# Reading an interface: edits to a minibinder on the ribosomal subunit interface protein

The surface covered here is a patch where a strand edge, a loop and a helix of the target meet. It mixes greasy side chains with a line of acidic ones. The target is the ribosomal subunit interface protein from a Parcubacteria group bacterium, and the binder is an 81-residue minibinder.

Target sequence: MDIRIKTTDYSMPLEVADYLDQRIAAVEKLLSDDAATARCEVEVGRAAGHSQQGDVWRAEFIVIREGERSVAVATGESVNAAIDLAKDEILQQLRKNKGRNQTLAKRLGGRFKKWTRLGE
Starting binder sequence: SERERRRAAEQALRLLWRIFRRRRNFDSVRDMLEWLAANPGALSFFSNDDPPVFVVGGEEFTIAELRDFNFDRLARAIAAQ

In silico complex, binder last:
Amino acid sequence: MDIRIKTTDYSMPLEVADYLDQRIAAVEKLLSDDAATARCEVEVGRAAGHSQQGDVWRAEFIVIREGERSVAVATGESVNAAIDLAKDEILQQLRKNKGRNQTLAKRLGGRFKKWTRLGE
Amino acid sequence: SERERRRAAEQALRLLWRIFRRRRNFDSVRDMLEWLAANPGALSFFSNDDPPVFVVGGEEFTIAELRDFNFDRLARAIAAQ
């Protein structure tokens, strides 16, 4: 899996990077065979706005596979909380998209790919 | 303190080993550090600085400092035998 991590005005401590790496490993495990050609992009930093209380941290996961893009964003009171929440959401979306993509792939595996390429 | 900094450097070596050994097969911590020194792009998610700067336990390190720390640890272990 191609992993890209970005921070904005935040120097990620190694303890947080290790925490994040374990959550990325969970995403890779869910993707299974698709992981070899997938990209996982993660952004970690302060949430938009100026709140110094509550959910000051933001994490974003973007997973790209076979032209499909899944995005999850969460905020939290700590950087690790934001990471956990965004990870849970991206896993939930990937599980739903996995079932939907398998159904769509069955439909498109026949003649539908030819027609949609020509008409859409 | 210097004691706290040494403890943080040891933790930095352990954490880097956990992160990068899963992604690339290294024979030793020394080999990992040499590779990271030659491939600073692999460190972009820790720091946007040039050279990259890590934070561990409230202390800051570069790969060069961790290489020096690891060399000194190895030399002391050999001398103690």

On the target, Ile3 and Ile5 lie in strands, Met12 and Pro13 in a loop, and Leu14, Ala17, Asp18, Asp21, Ala25 and Glu28 in helices, as does Glu15. The binder's helix 1 brings Leu15, Leu16 and Ile19 to the greasy part, and Arg18, Arg22 and Arg23 to the acids. Its helix 3 adds Phe45 and Phe46, and its strand 1 runs Phe54, Val55 and Val56 past target Leu14, followed by Gly57.

Structures and outcomes alike are computed; nobody has measured binding here. Each trial edits the best design so far, the reference, which changes only when an edited design is predicted to be better.

## Trial 1: p.Ala12Ile and p.Phe45Tyr

What happens when helix 1 gains a bulkier residue at 12 and the helix 3 ring at 45 gains a hydroxyl? The modelled interface stays about level, so the reference stands. Ala12 only grazes target Leu14, while Ile12 packs against it. Tyr45 keeps Ile5 and adds Met12, including a backbone-to-backbone hydrogen bond. Yet Val55 and Gly57 lose their backbone hydrogen bonds to the target, and Val56 leaves Leu14. Gains and losses may offset each other.

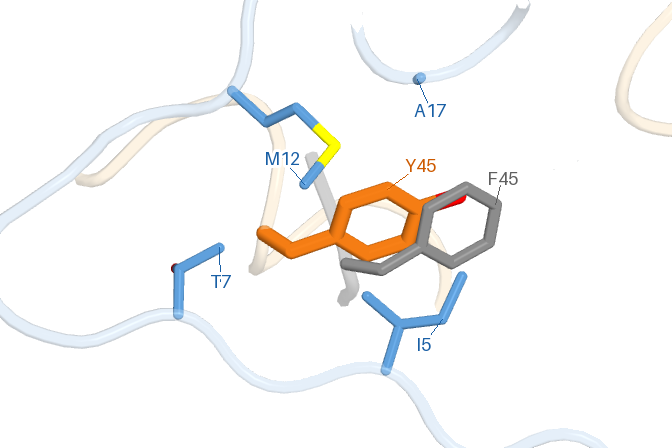
Close-up of p.Phe45Tyr, with the old side chain in gray, the new one in orange and target residues Ile5, Thr7, Met12 and Ala17 in blue. Here and below, any dashes link polar atoms that lie close in one sampled model; some don't hold up in repeat predictions, and the text doesn't count them.

## Trial 2: p.Arg22Glu and p.Phe54Ile

Can helix 1 carry an acid at 22 while strand 1 trades an aromatic for a branched aliphatic at 54? The pair scores below the reference. Arg22 had formed a salt bridge with target Asp21, and Phe54 had packed on Leu14; the edited complex is not modelled confidently enough to read new contacts. Glu22 would put like charges together, a probable cause, though Ile54 may contribute.

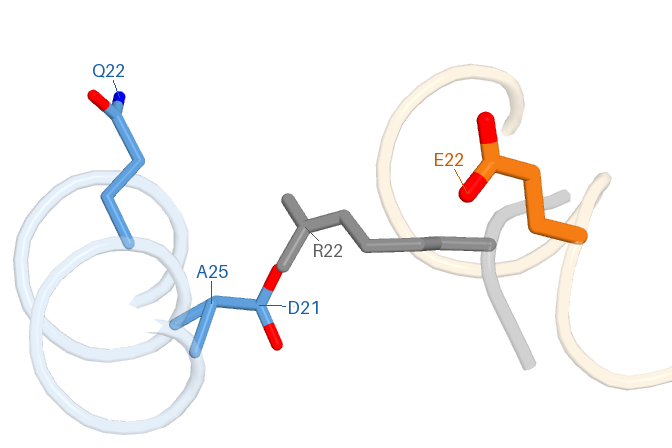
Close-up of p.Arg22Glu laid onto the earlier design's pose, with target residues Asp21, Gln22 and Ala25.

## Trial 3: p.Arg18Tyr and p.Phe45Met

Will a neutral ring do at 18, with a flexible thioether at 45? This is a predicted loss. In the reference, Arg18 pairs with target Asp18 and Phe45 packs on Ile5. No reliable pose replaces those contacts. Tyr18 cannot supply the positive charge, which probably hurts, but the two edits are not separated.

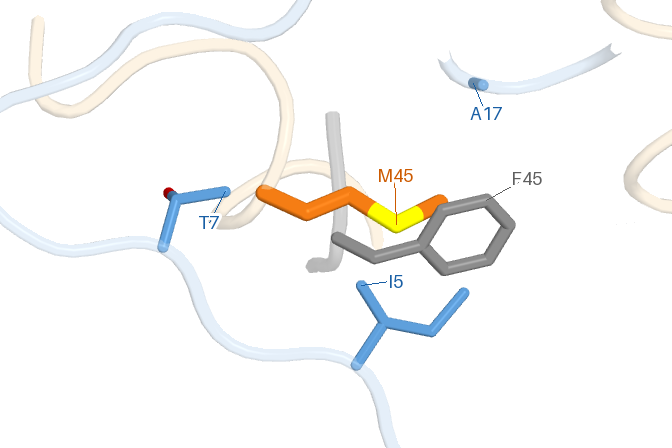
Close-up of p.Phe45Met, with target residues Ile5, Thr7 and Ala17.

## Trial 4: p.Arg23Ile and p.Phe46Tyr

Does helix 1 need its charge at 23, and does helix 3 accept a hydroxyl at 46? The modelled interface deteriorates. Arg23 had a salt bridge with target Asp21, and Phe46 sat against Leu14 and Ala17; the new model is too uncertain to show what remains. Losing a charge and adding a polar group to a greasy contact could each contribute.

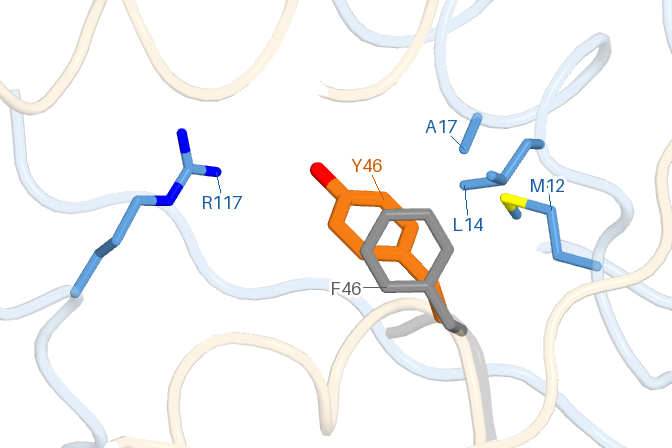
Close-up of p.Phe46Tyr, with target residues Met12, Leu14, Ala17 and Arg117.

## Trial 5: p.Arg22Tyr

What if position 22 alone changes, from a long cation to an aromatic? The design scores below the reference. Arg22's salt bridge with target Asp21 is the contact at stake, and the prediction offers no dependable substitute. A neutral tyrosine cannot make that charge pair, which fits the loss.

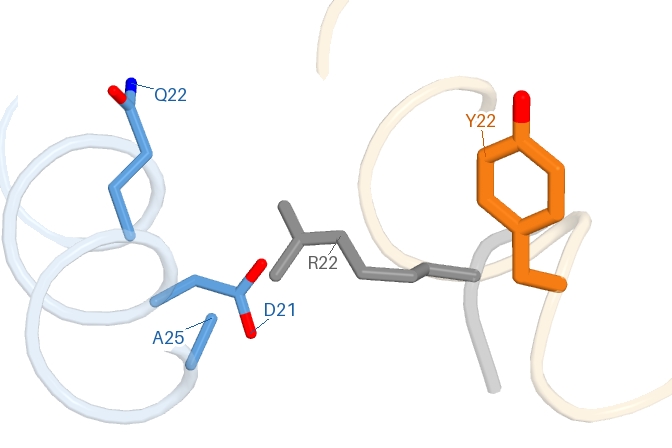
Close-up of p.Arg22Tyr laid onto the earlier design's pose, with target residues Asp21, Gln22 and Ala25.

## Trial 6: p.Ile19Glu and p.Phe54Leu

How does an acid fare at 19, in the middle of helix 1's contact face, alongside leucine at 54? Another predicted loss follows. Ile19 had packed on target Ala17 and Asp18, and Phe54 on Leu14, but the edited pose cannot be trusted in detail. A negative charge beside Asp18 is a likely problem; the share due to Leu54 is unknown.

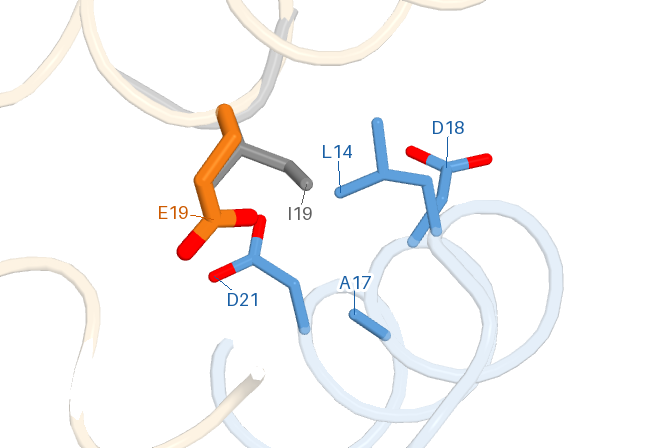
Close-up of p.Ile19Glu laid onto the earlier design's pose, with target residues Leu14, Ala17, Asp18 and Asp21.

## Trial 7: p.Arg18His

Can histidine stand in for arginine at 18? It scores below the reference. Arg18's salt bridge with target Asp18 no longer appears in any confident model. Histidine is shorter and mostly uncharged at neutral pH, so it is probably a weaker partner for an acid.

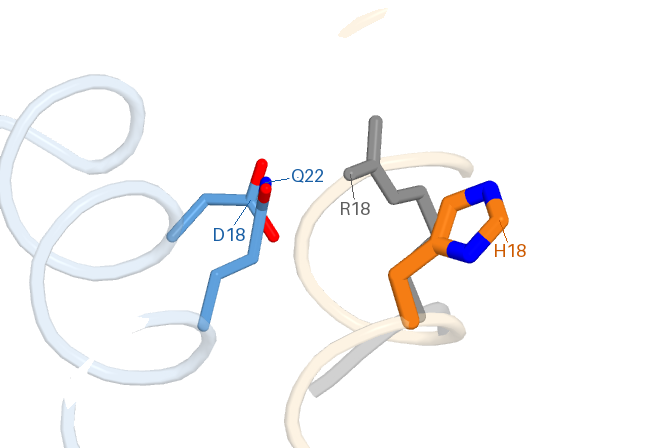
Close-up of p.Arg18His, with target residues Asp18 and Gln22.

## Trial 8: p.Ala12Met

Is there room for a long, greasy side chain at 12? The predicted loss is large. Ala12 merely brushes target Leu14, so little contact was there to lose, and the new complex has no trustworthy pose. Methionine's extra bulk may disturb the close approach of helix 1, though the contacts cannot confirm it.

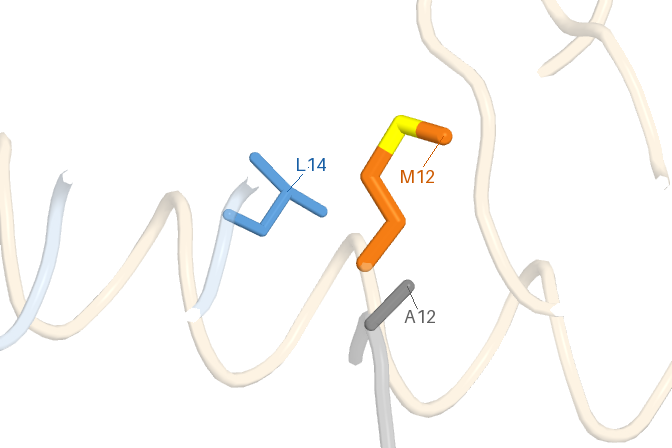
Close-up of p.Ala12Met, with target residue Leu14.

## Trial 9: p.Leu15Ile and p.Phe45Tyr

What does a branched residue at 15 do when paired with tyrosine at 45? The modelled interface improves greatly, and both edits enter the reference. Ile15 keeps target Leu14 and Asp18 but drops Glu15; Tyr45 still packs on Ile5. Nearby, Ile19 moves from Asp18 to Asp21, Arg23 reaches Ile3, and Val56 reaches Glu15. The same tyrosine made no net difference beside Ile12, so its partner matters, but the credit stays shared.

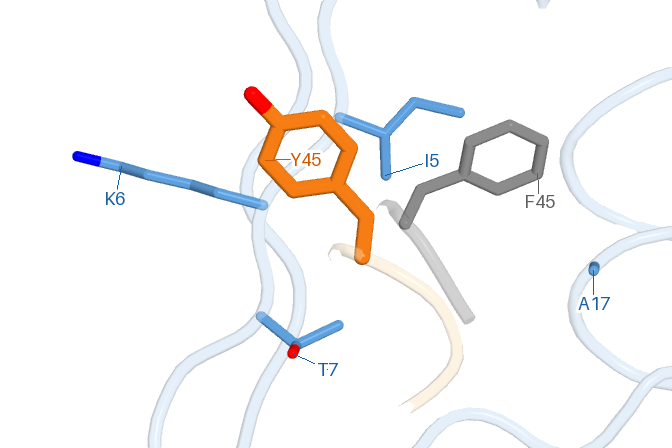
Close-up of p.Phe45Tyr, with target residues Ile5, Lys6, Thr7 and Ala17.

## Trial 10: p.Arg23Glu

What does reversing the charge at 23 do? It brings a large predicted loss. Arg23 packs on target Ile3 and pairs with Asp21, whereas Glu23 only skims Ile3. Arg22 gains a salt bridge with Glu28, which evidently does not compensate. Repulsion between Glu23 and the nearby acid is the simplest explanation.

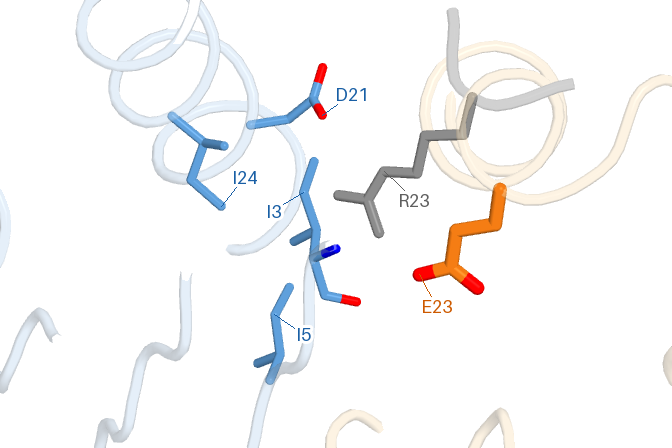
Close-up of p.Arg23Glu, with target residues Ile3, Ile5, Asp21 and Ile24.

## Trial 11: p.Phe54Val

Does strand 1 need an aromatic at 54, or will a small aliphatic serve? Valine scores above the reference and is carried forward. Both side chains pack on target Leu14, so the greasy contact survives the loss of size. Arg22 also gains a salt bridge with Glu28, but that contact appeared in the previous trial's loss too. The contacts alone do not explain the gain.

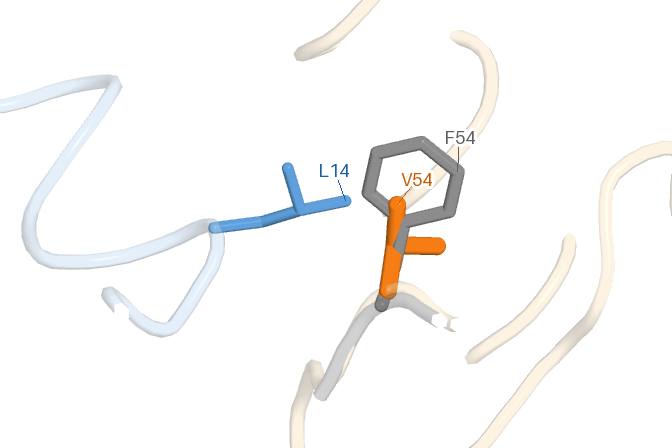
Close-up of p.Phe54Val, with target residue Leu14.

## Trial 12: p.Gln11Trp and p.Ala12Val

Can helix 1 take a large ring at 11 and a modest branch at 12? The result falls far below the reference. Trp11 touches target Glu15 as lightly as Gln11 did, while Val12 now packs on Leu14. In exchange, the backbone hydrogen bonds from Val55 and Gly57 vanish, and Val56 loses Glu15. Added bulk may push strand 1 away; which edit is responsible is unresolved.

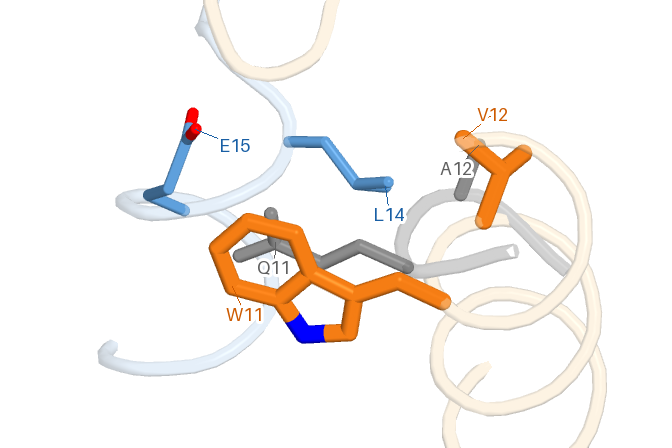
Close-up of p.Ala12Val and p.Gln11Trp, with target residues Leu14 and Glu15.

## Trial 13: p.Ile15Leu and p.Arg23Tyr

What follows from restoring leucine at 15 while placing an aromatic at 23? A large predicted loss. Leu15 regains target Glu15 alongside Leu14 and Asp18, and Tyr23 swaps Ile3 for Asp21, with a hydrogen bond, and Trp115. But the whole pose shifts, costing Arg22's salt bridge with Glu28 and Tyr45's backbone hydrogen bond with Met12. New contacts here do not make up for the displaced ones, and the blame cannot be divided.

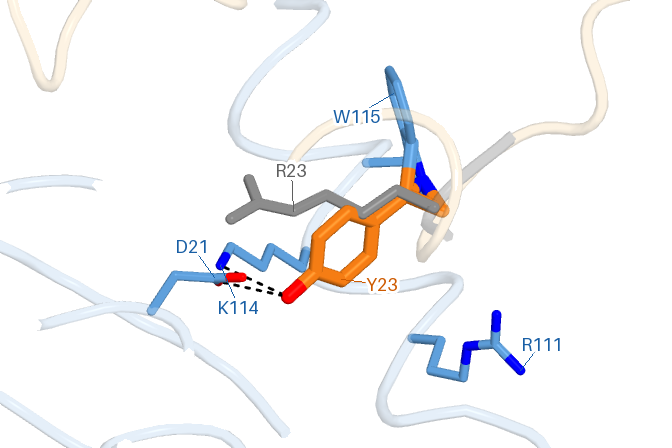
Close-up of p.Arg23Tyr, with the old binder laid onto the new pose and target residues Asp21, Arg111, Lys114 and Trp115.

## Trial 14: p.Gln11Ile and p.Val56Gly

How much do the side chains at 11 and 56 matter? Together these edits leave the prediction about unchanged, and neither is kept. Ile11 grazes target Glu15 just as Gln11 did. Gly56 has almost no hold on Leu14 and Glu15, which Val56 had packed against, but Ile15 picks up Glu15 and Ile19 picks up Asp18. Those additions may balance the loss.

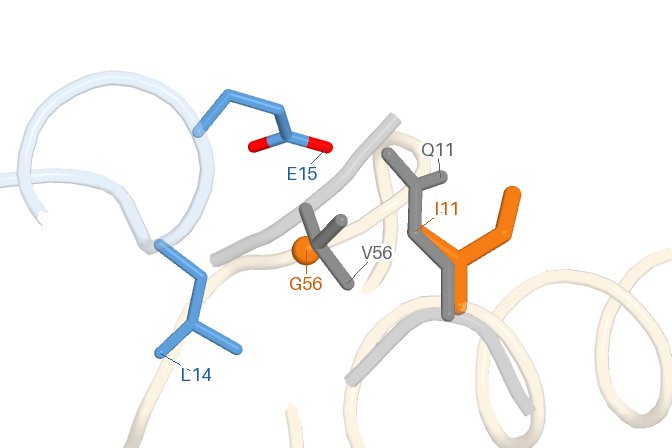
Close-up of p.Val56Gly and p.Gln11Ile, with target residues Leu14 and Glu15.

## Trial 15: p.Leu16Tyr and p.Tyr45Met

Can helix 1 hold a polar aromatic at 16 while helix 3 takes methionine at 45? The modelled interface deteriorates sharply. Leu16 had packed on target Leu14; Tyr45 had packed on Ile5 and Met12 and shared a backbone hydrogen bond with Met12. None of this can be read confidently in the edited model. Tyrosine's size may not suit the space leucine filled, but the pair leaves that open.

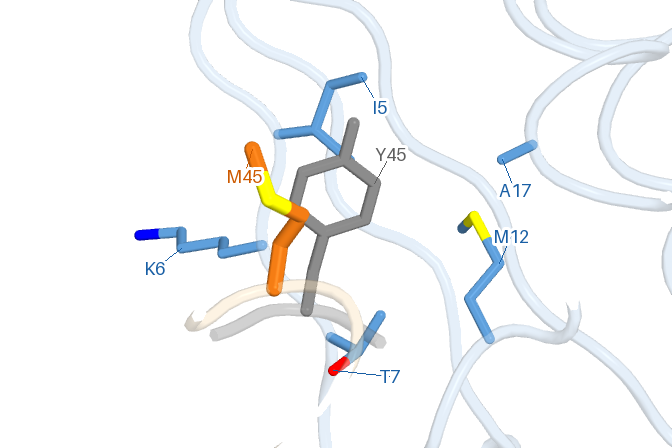
Close-up of p.Tyr45Met, with target residues Ile5, Lys6, Thr7, Met12 and Ala17.

## Trial 16: p.Tyr45Glu and p.Val56Tyr

What if the aromatic leaves 45 for an acid, and another arrives at 56? The pair gives a predicted gain and becomes the reference. Glu45 still packs on target Ile5 and keeps the backbone hydrogen bond with Met12, though not the packing there. Tyr56 holds the same Leu14 and Glu15 as valine did, and Arg22 now also packs on Ile3. A larger aromatic surface at 56 may help, but neither edit is tested alone.

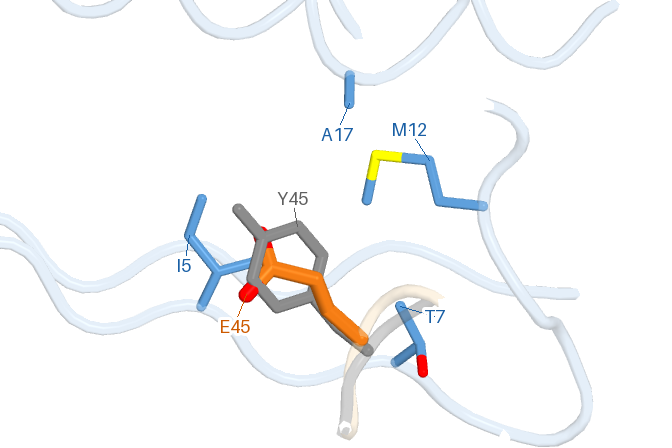
Close-up of p.Tyr45Glu, with target residues Ile5, Thr7, Met12 and Ala17.

## Trial 17: p.Ile19Glu and p.Phe46His

How do an acid at 19 and a more polar ring at 46 behave against this reference? They score far below it. Ile19 packs on target Ala17 and Asp21, and Phe46 on Leu14 and Ala17; no confident arrangement preserves either. Both edits put polarity into greasy contacts, and Glu19 also faces acidic neighbors, so either could be at fault.

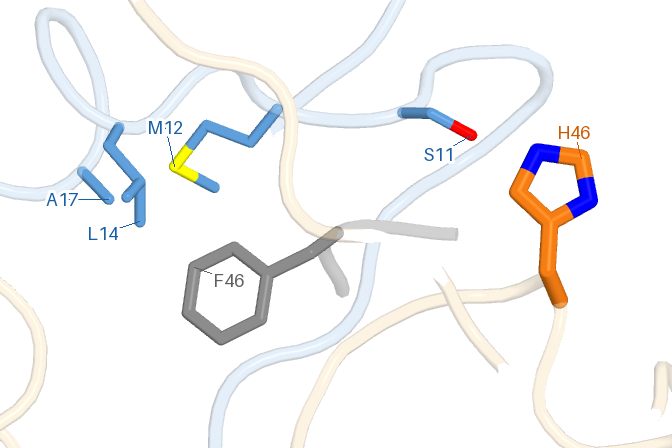
Close-up of p.Phe46His laid onto the earlier design's pose, with target residues Ser11, Met12, Leu14 and Ala17.

## Trial 18: p.Ile15Val and p.Gly57Ala

Do one carbon fewer at 15 and one more at 57 register? The score is essentially level, so the reference remains. Val15 retains target Leu14 and Asp18, and Ala57 retains the backbone hydrogen bond to Glu15. Such small changes in size plausibly leave the interface intact.

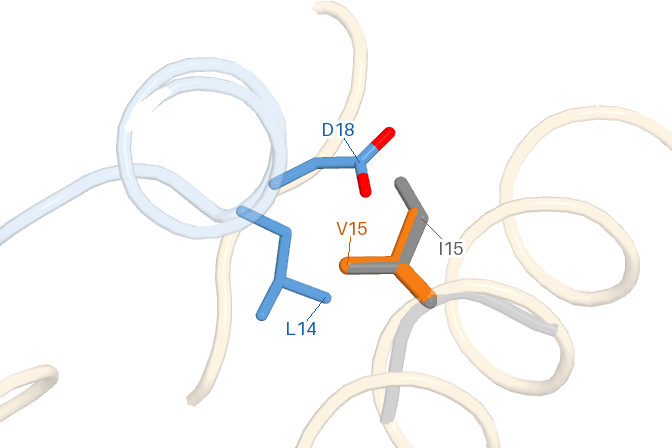
Close-up of p.Ile15Val, with target residues Leu14 and Asp18.

## Trial 19: p.Ile15Phe and p.Val55Lys

Can 15 accept a ring while strand 1 takes a cation at 55? The predicted loss is large. Ile15 had packed on target Leu14 and Asp18; Val55 had packed on Pro13 and exchanged a backbone hydrogen bond with Leu14. The new pose is too doubtful to show either. Phenylalanine's bulk and lysine's charge are both plausible causes, not separated here.

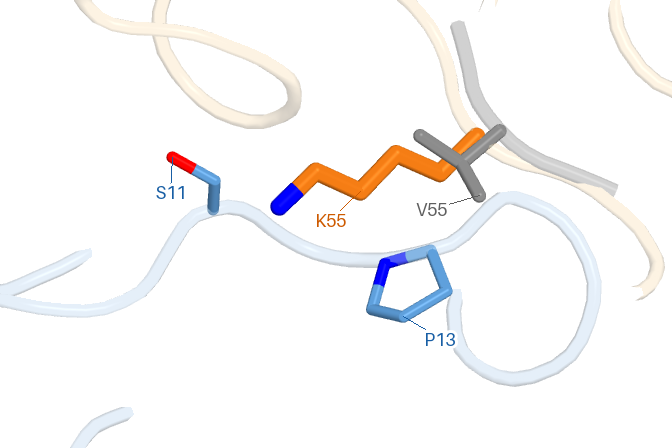
Close-up of p.Val55Lys, with target residues Ser11 and Pro13.

## The design that stands at the end

The best-scoring design is the one from trial 16. It differs from the start by p.Leu15Ile, p.Phe45Glu, p.Phe54Val and p.Val56Tyr, is predicted to be far better, and has a confidently modelled interface.

Final binder sequence: SERERRRAAEQALRILWRIFRRRRNFDSVRDMLEWLAANPGALSEFSNDDPPVVVYGGEEFTIAELRDFNFDRLARAIAAQ

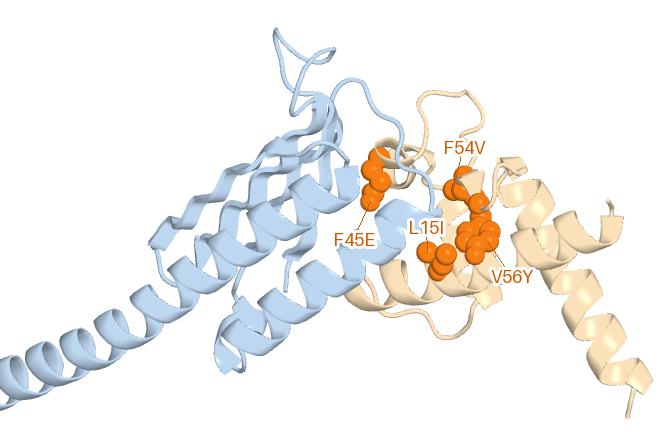
The whole final complex, with the target in pale blue, the binder in pale orange and the side chains that differ from the start as orange spheres.

## What this target wants from a binder

The predictions favor a greasy core around target Leu14 and Ala17. Binder positions 15, 16, 19 and 46 supply it from the helices. Isoleucine or valine suits 15; leucine and phenylalanine there appear only in losing pairs. Leucine at 16, isoleucine at 19 and phenylalanine at 46 are best left alone, since every polar replacement tried sits in a losing pair.

Beside that core, arginines at 18 and 22 answer target Asp18, Asp21 and Glu28. Single edits support keeping both. Arginine is also favored at 23, where glutamate alone costs heavily, even though the final model shows no contact from it.

On strand 1, valine at 54 is the one gain isolated to a single edit. Position 55 should probably stay small and greasy. Position 56 is more forgiving: glycine is tolerated in one pair, and tyrosine belongs to a winning one. Position 45 accepts tyrosine or glutamate, while methionine appears only in losses. Alanine at 57 seems harmless.

What to avoid is acid facing the target's acids, and extra bulk at 12, where methionine alone is strongly disfavored and no larger residue brings a gain.